# Seminar notes: a three-helix minibinder against a bacterial nucleotidyltransferase domain

The target was the polymerase beta nucleotidyltransferase domain-containing protein, from Bacteria.

Target sequence: MSNIFPEFDENGDLPVGIYEATLQEILERFGNGSLQRQLVSQRLKKIFRLAQSTNQLRRFIIYGSFVTDKQNPNDVDIFLVMGDDFDKKSLQGDVKRIFEHLESETDIGASIFWMLKSSVALDEKTFVEGWQIKRGRNRRGIVEVKINDSK

Starting binder, the first running best: QFRTYGLTREEIEEIVDLFLKRVDKYGPISLDEFVHEARILLHFRFDMSHEQAEIALIPVVEEYQERLRRR

Co-folded model of the target and the binder:
Amino acid sequence: MSNIFPEFDENGDLPVGIYEATLQEILERFGNGSLQRQLVSQRLKKIFRLAQSTNQLRRFIIYGSFVTDKQNPNDVDIFLVMGDDFDKKSLQGDVKRIFEHLESETDIGASIFWMLKSSVALDEKTFVEGWQIKRGRNRRGIVEVKINDSK
Amino acid sequence: QFRTYGLTREEIEEIVDLFLKRVDKYGPISLDEFVHEARILLHFRFDMSHEQAEIALIPVVEEYQERLRRR
Repeated sequence: MSNIFPEFDENGDLPVGIYEATLQEILERFGNGSLQRQLVSQRLKKIFRLAQSTNQLRRFIIYGSFVTDKQNPNDVDIFLVMGDDFDKKSLQGDVKRIFEHLESETDIGASIFWMLKSSVALDEKTFVEGWQIKRGRNRRGIVEVKINDSK
Repeated sequence: QFRTYGLTREEIEEIVDLFLKRVDKYGPISLDEFVHEARILLHFRFDMSHEQAEIALIPVVEEYQERLRRR
């Protein structure tokens, strides 16, 4: 049996760190604990497929309460790091909607931020720490989806 | 807590310097792209809400455009 994720700590959080896994492994750990988690899991699957369809997805970060022991997280927090050739304006339909933060929150039920890879590199520490921040400035672990298509 | 104040002059210059280094290394980005990414930087670095970041962006964009013209 593989233990990709450590046990939750005393606060119900992953220990501080970045835990890389396939989407299936993530959903096996976090996607089955309640009806709400099952609904969020379906949104995650769709969002990941849409992000991959751009051919510019470089990193897919999942953070916030979904990757904790909380029984019914309200939504899922996602940060997309896109390749520098990514152009949102060239997108249409559902693919474009995942890159529009307000529409994603209201229509999809996911908080999605995105930035270009070179722009994240300007201050990577700020973004990593921001993904880890819990209320009260405590930090917790975050999850990154393995991107299977290395081509 | 979110910040309720704007940026200092020093903070504005620091943000603009970061993006100018990006332009120097990777080439120009559109103004819309700058606005999008600077807003997100303000949210994560300065704990700004969407509304706070919209206000703070005004002097940031002005400084960015002025610095680009001087090059």

Nothing here was measured in a lab: the structures are computed models, and each effect was called from how favorably a structure prediction model rated the interface.

## Helix 2 over the aromatic strands

The first variant carried one mutation, F44V, in the middle of the binder's helix 2. Computed binding went down sharply, and the starting design stayed the running best. F44 had packed against the target's F79, F113, F127, G130 and W131. The variant could not be placed with confidence, so there were no new contacts to read. Valine is smaller and not aromatic, and probably filled too little of this greasy patch.

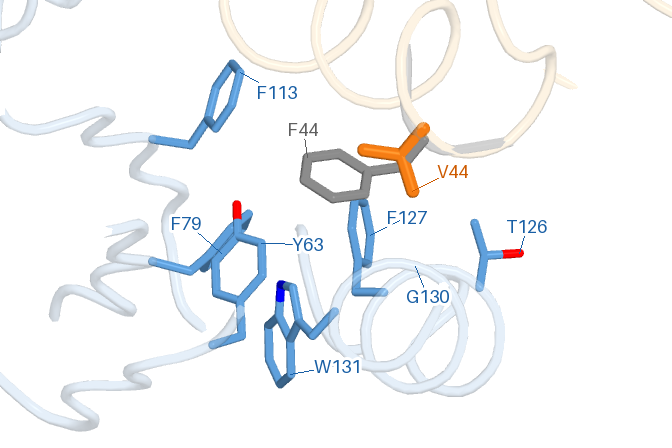
F44V laid onto the earlier pose, near the target's F79, F113, F127 and W131; old side chain gray, new one orange, target residues blue. Throughout, dashed lines are the polar contacts of just the one model drawn; the text follows the consensus of the predictions, so the two can differ.

The second variant combined R22H on helix 1 with D32T and F44N on helix 2. Computed binding fell steeply, so the running best was unchanged. R22 had hydrogen-bonded to the target's S118 and packed on L122, D32 had formed a salt bridge with K89, and F44 had sat among the aromatics. No reliable pose came back. Threonine carries no charge to pair with K89, which may have contributed, but the three effects cannot be separated.

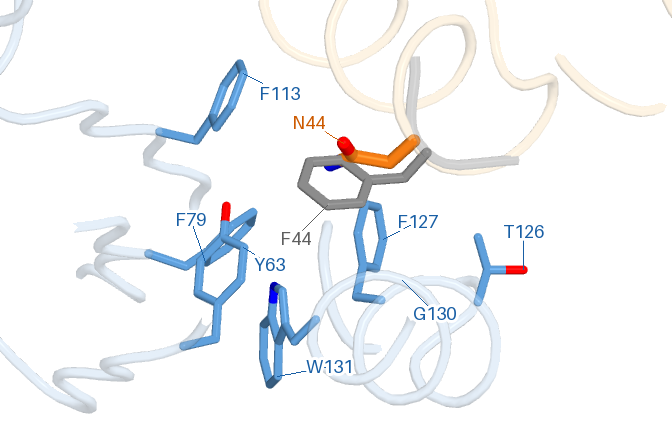
F44N laid onto the earlier pose, near the target's F79, F113, F127 and W131.

## Helix 1 beside L122

Next came L18W, on the binder's helix 1. Computed binding went down, though less drastically, and the mutation was dropped. L18 had only grazed the target's L122, whereas W18 packed on L122, D123 and F127. Elsewhere, the binder's E37 lost its packing on L116. More contact at the mutated site did not bring a better prediction, and the contacts alone don't explain why.

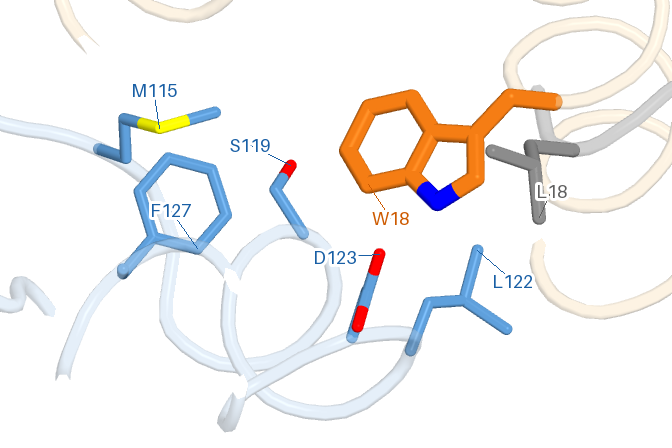
L18W near the target's L122, D123 and F127.

## Helix 2, from position 40 to F127

I40M followed, one helical turn before F44. Computed binding dropped a long way, and isoleucine stayed. I40 had packed on the target's F79, F113 and M115. Methionine is also hydrophobic, so polarity cannot be the problem; its longer, unbranched shape may have suited the space poorly. The model offered no trustworthy placement to check that against.

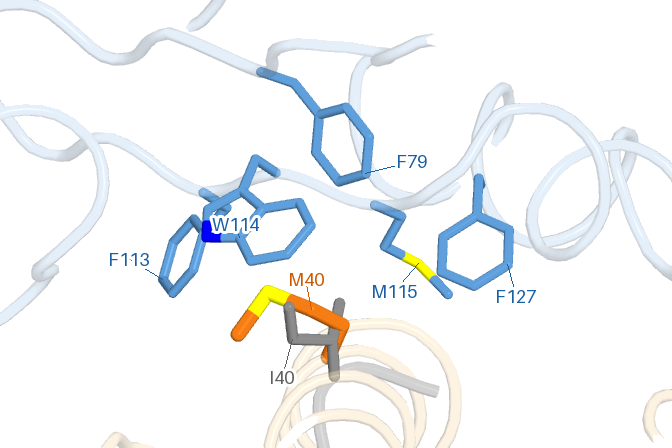
I40M near the target's F79, F113 and M115.

The neighboring residue changed next, in L41F. Computed binding went up, and F41 was carried forward in a new running best. L41 had packed on the target's F127; F41 kept that contact and added D123. The binder's R45 lost its salt bridge with D123 in the process. An aromatic ring facing the target's own F127 is a plausible source of the gain, apparently worth more than the lost charge pair.

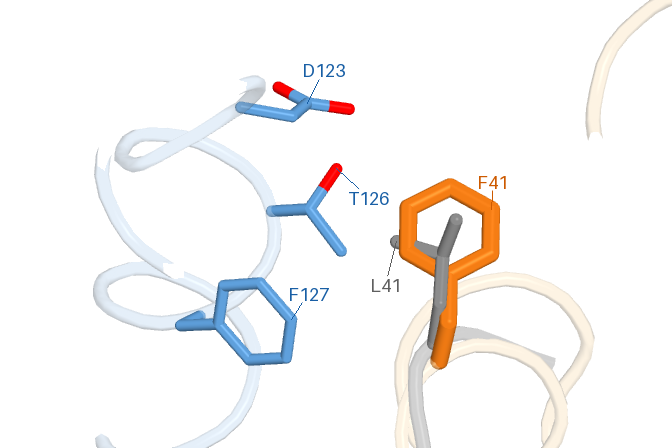
L41F near the target's D123, T126 and F127.

On that design, a variant combined Y26Q on helix 1 with I40Y and H43P on helix 2. Computed binding went down heavily, and the running best held. Y26 had packed on the target's S118, I40 on F79, F113 and M115, and H43 on F113. The complex was no longer predicted with confidence. Proline inside a helix is a likely culprit, since it tends to break helices, but the other two mutations were never separated from it.

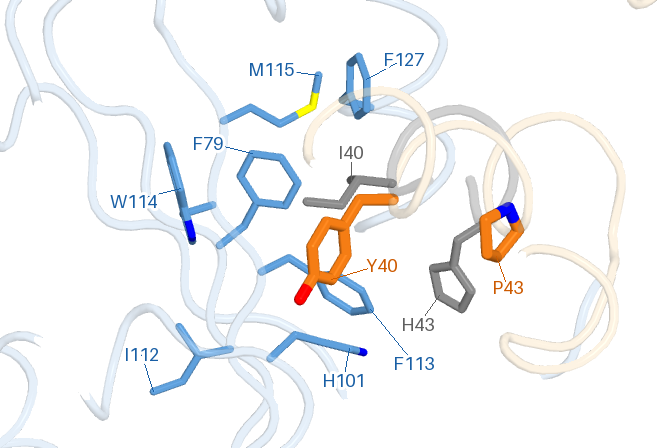
I40Y and H43P laid onto the earlier pose, near the target's F79, F113, M115 and F127.

I40A then tested a small side chain at position 40 by itself. Computed binding again went down by a large margin, so I40 was retained. The contacts at stake were the same three, F79, F113 and M115 on the target, and no dependable pose replaced them. Alanine probably left part of that hydrophobic surface uncovered.

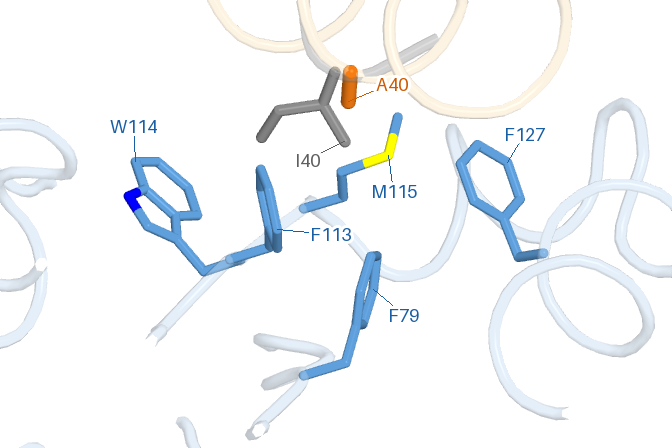
I40A laid onto the earlier pose, near the target's F79, F113 and M115.

## Helix 1, away from the target

L20M changed a helix 1 residue that had no steady contact with the target. Computed binding nevertheless sank far below the running best, and L20 stayed. The whole pose shifted: L18 lost L122, while R22 and Y26 lost S118. In exchange, the binder's R39 and H50 packed on the target's H101, and H43 hydrogen-bonded to Y63. The contacts show what moved, but not why so mild a mutation moved it.

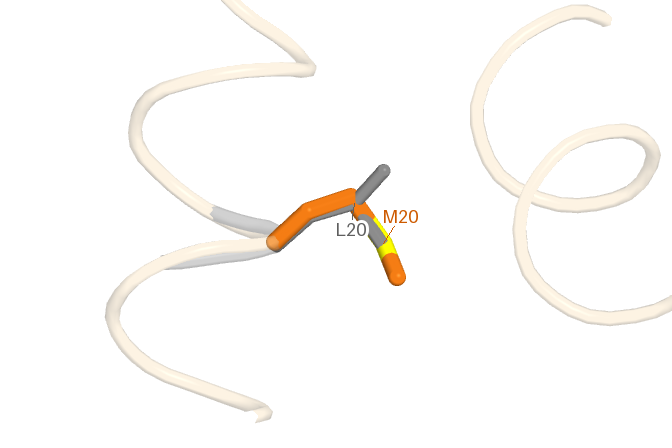
L20M, with the old binder laid onto the new pose; no target residue is close enough to be drawn.

## E37 opposite M115, L116 and S119

E37P came next, in helix 2. Computed binding collapsed, and glutamate was kept. E37 had packed on the target's M115 and L116 while its side chain hydrogen-bonded to S119 and to the backbone of L116. No confident arrangement emerged. Proline removes those side-chain hydrogen bonds and tends to disrupt a helix, so either effect could be to blame.

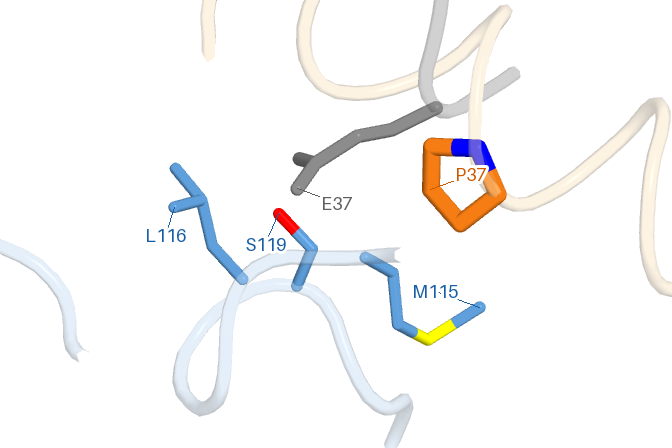
E37P near the target's M115, L116 and S119.

At the same position, E37M was tried. Computed binding went down just as markedly, leaving the running best in place. Methionine can pack against M115 and L116, but it cannot replace the carboxylate's hydrogen bonds. Their loss is the likeliest reason, although once more the model settled on no firm pose.

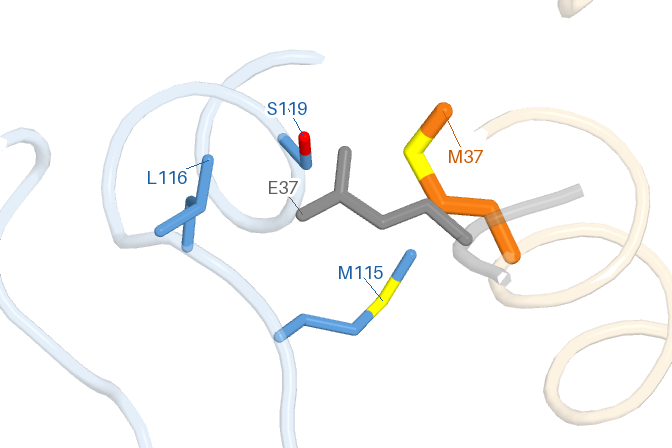
E37M near the target's M115, L116 and S119.

## The charged and polar positions of helix 2

A triple variant joined D32E, E33K and R45V. Computed binding went down severely, and none of the three was kept. D32 had paired with the target's K89, E33 had lightly touched L116, and R45 had packed on T126. No pose could be trusted. E33K reverses a charge in a region where the target presents lysine, which may have hurt, but the variant does not isolate it.

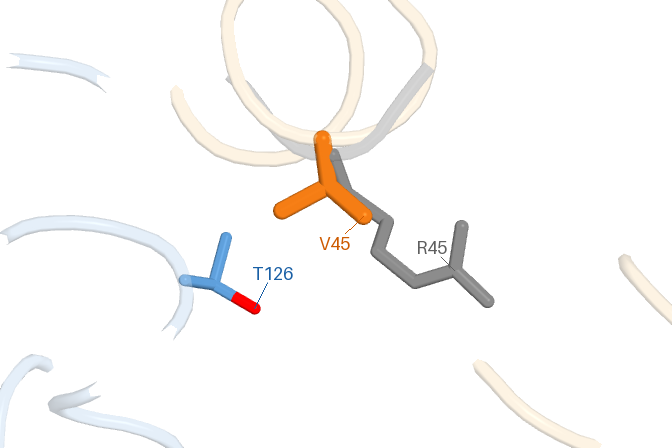
R45V laid onto the earlier pose, near the target's T126.

Another triple put R22Q on helix 1 with E33F and F44N on helix 2. Computed binding plunged, and the running best survived. R22 had touched S118 and L122, E33 had only brushed L116, and F44 had covered the target's aromatic cluster. With no reliable placement, the blame stays shared, though polar asparagine seems a poor match for that cluster.

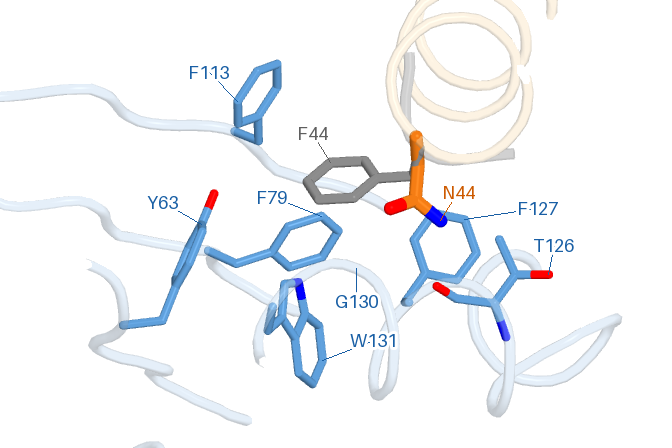
F44N laid onto the earlier pose, near the target's F79, F113, F127 and W131.

E33M, I40L and H43N were then combined, all on helix 2. Computed binding again went down greatly, and the design did not advance. I40 had packed on the target's F79, F113 and M115, and H43 on F113. Leucine is close to isoleucine in size and polarity, so size alone explains little here; the result belongs to the trio, and no sound pose was found.

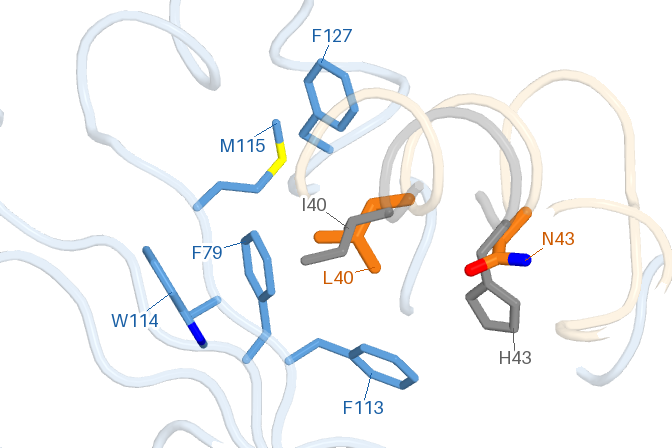
I40L and H43N near the target's F79, F113, M115 and F127.

## Across all three helices

The next variant spanned the binder: F19V on helix 1, H36K on helix 2 and H50Q on helix 3. Computed binding went far down, so all three were discarded. F19 had packed on the target's L122 and H50 on L102, while H36 had packed on W114 and hydrogen-bonded to its side chain and backbone. The pose was lost. Lysine gives up histidine's aromatic ring beside W114, one possible cause among three mutations.

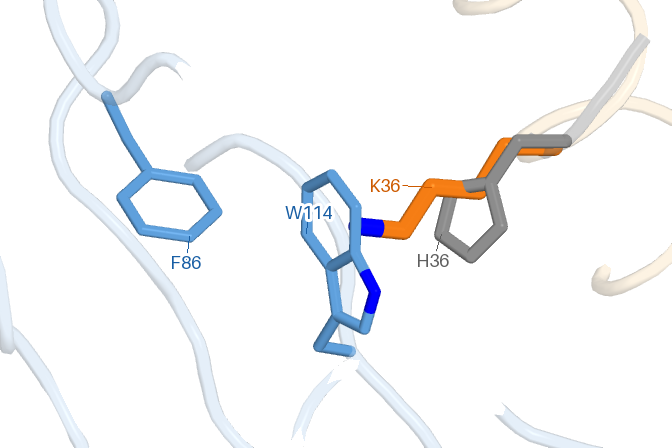
H36K laid onto the earlier pose, near the target's F86 and W114.

F19N, Y26T and E37V were tried together. Computed binding went down, though not as far as in most of the failures so far, and the running best remained. N19 and T26 no longer held steady contacts with L122 and S118. V37 still packed on M115 but lost L116 and both hydrogen bonds, and R45 let go of T126. Smaller or more polar side chains probably gave up useful surface, with the shares unknown.

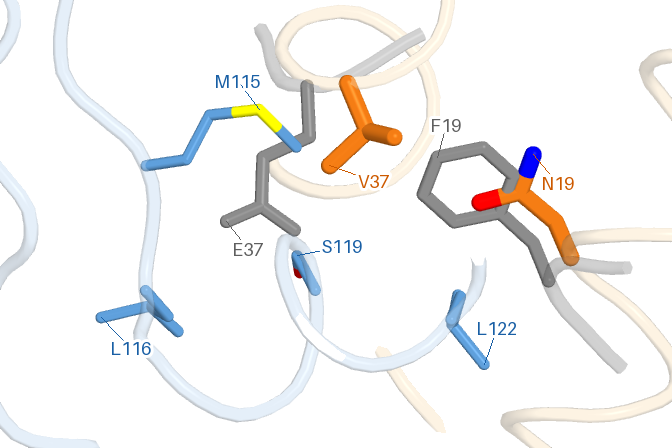
E37V and F19N near the target's M115, L116, S119 and L122.

L18Y, I40A and H50Y formed another triple. Computed binding went up, and all three were carried into a new running best. Y18 packed on the target's L122 and F127 and hydrogen-bonded to the backbone of S119. Y50 packed on H101 and L102, while A40 kept F113 and M115 but lost F79. I40A alone had failed badly on the same parent, so the two tyrosines, one or both, probably compensated. D32's salt bridge with K89 was lost along the way.

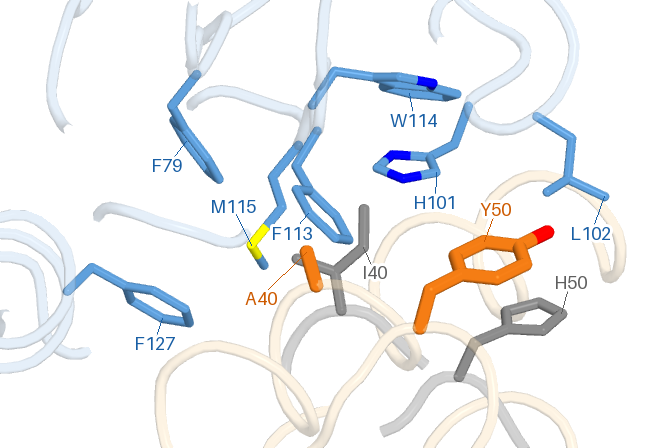
I40A and H50Y near the target's F79, H101, L102, F113 and M115.

## Helix 2 at W114 and S119

On this design came H36N and E37D, with E66R on helix 3. Computed binding went down dramatically, and the running best was untouched. H36 now packed on the target's K88 and W114, E37 held its usual contacts, and E66 had no steady contact at all. With no confident pose, the contacts could not say which mutation was responsible.

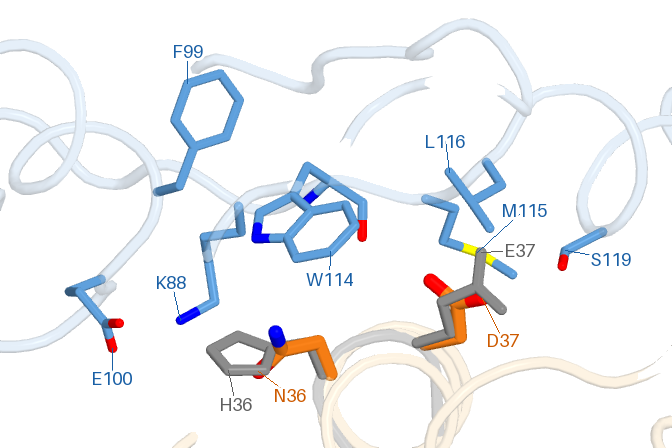
E37D and H36N laid onto the earlier pose, near the target's K88, W114, L116 and S119.

H36N and E37D returned, this time with F44M. Computed binding went up, and the three were carried forward. N36 packed on W114 and hydrogen-bonded to its side chain and backbone. D37 kept both of E37's hydrogen bonds, and M44 packed on F79 and F127. D32 again paired with K89, and H43 hydrogen-bonded to Y63. Methionine is hydrophobic and flexible, which may suit this patch, but the gain belongs to the combination.

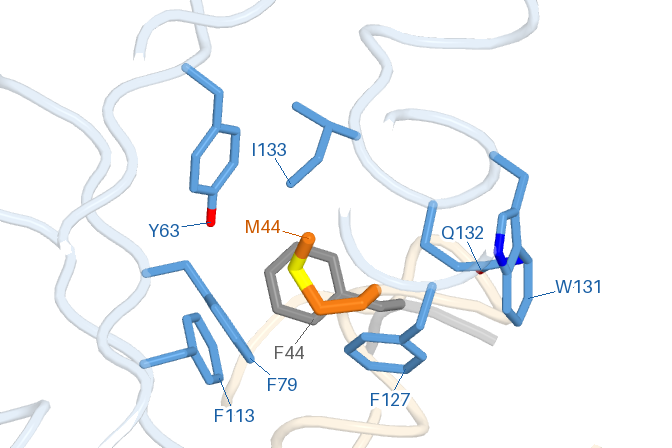
F44M near the target's Y63, F79, F113, F127 and W131.

Y26N, D32Y and F46N were then combined. Computed binding went down steeply, and the running best stood. Y26 had packed on the target's S118, D32 had paired with K89, and F46 had touched nothing steadily. Tyrosine cannot form D32's salt bridge, a reasonable partial explanation, but no dependable pose was available to test it.

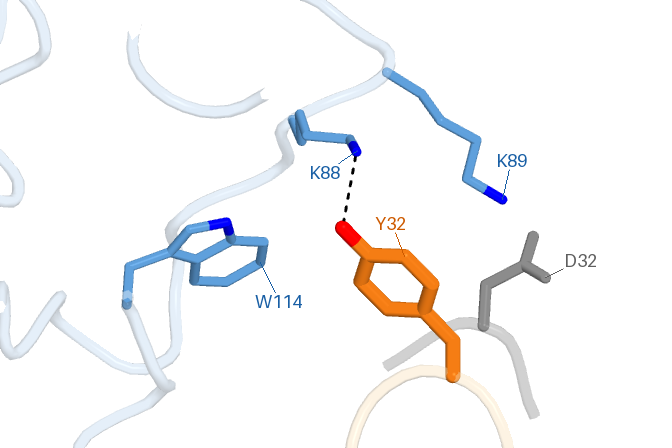
D32Y near the target's K88, K89 and W114.

That left the design with F44M as the overall best, its computed binding far above the start. It carries L18Y, H36N, E37D, I40A, L41F, F44M and H50Y.

Final binder: QFRTYGLTREEIEEIVDYFLKRVDKYGPISLDEFVNDARAFLHMRFDMSYEQAEIALIPVVEEYQERLRRR

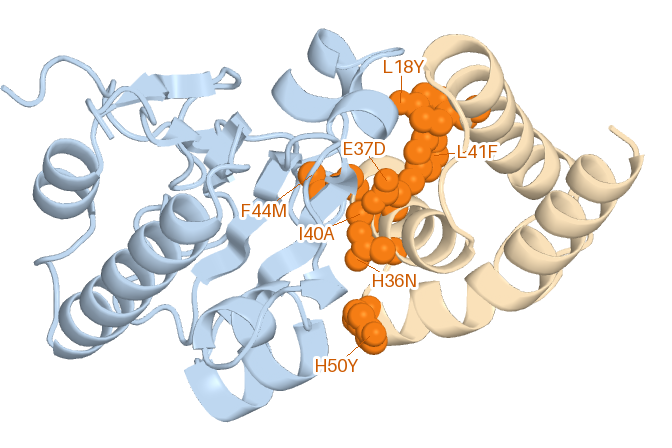
The whole final complex, target pale blue and binder pale orange, with the side chains that differ from the start as orange spheres.

## What this target wants from a binder

The predictions favor a helix 2 that is greasy in its middle and polar or acidic toward its start. Against F79, F113, M115 and F127, positions 40, 41 and 44 need hydrophobic side chains. F41 is the clearest gain, because it was tested alone. At 44, valine failed alone and asparagine failed in company, while methionine worked within a combination. At 40, alanine failed alone but was tolerated beside Y18 and Y50, so the best size there depends on the neighbors.

Position 37 favors a short acid that reaches S119 and the L116 backbone; methionine and proline each failed alone. An acid at 32 suits K89, though its replacements were only tested in groups. Asparagine at 36 can serve W114, but it appeared in both a winning and a losing combination.

At the edges, tyrosines at 18 and 50 look favorable together, while tryptophan at 18 did not. The things to avoid are proline within helix 2, polar groups facing the aromatic cluster, and casual changes at L20, which mattered without touching the target. One loose end is the binder's E51, which sits near the target's E105, a like-charge pairing that no variant tested.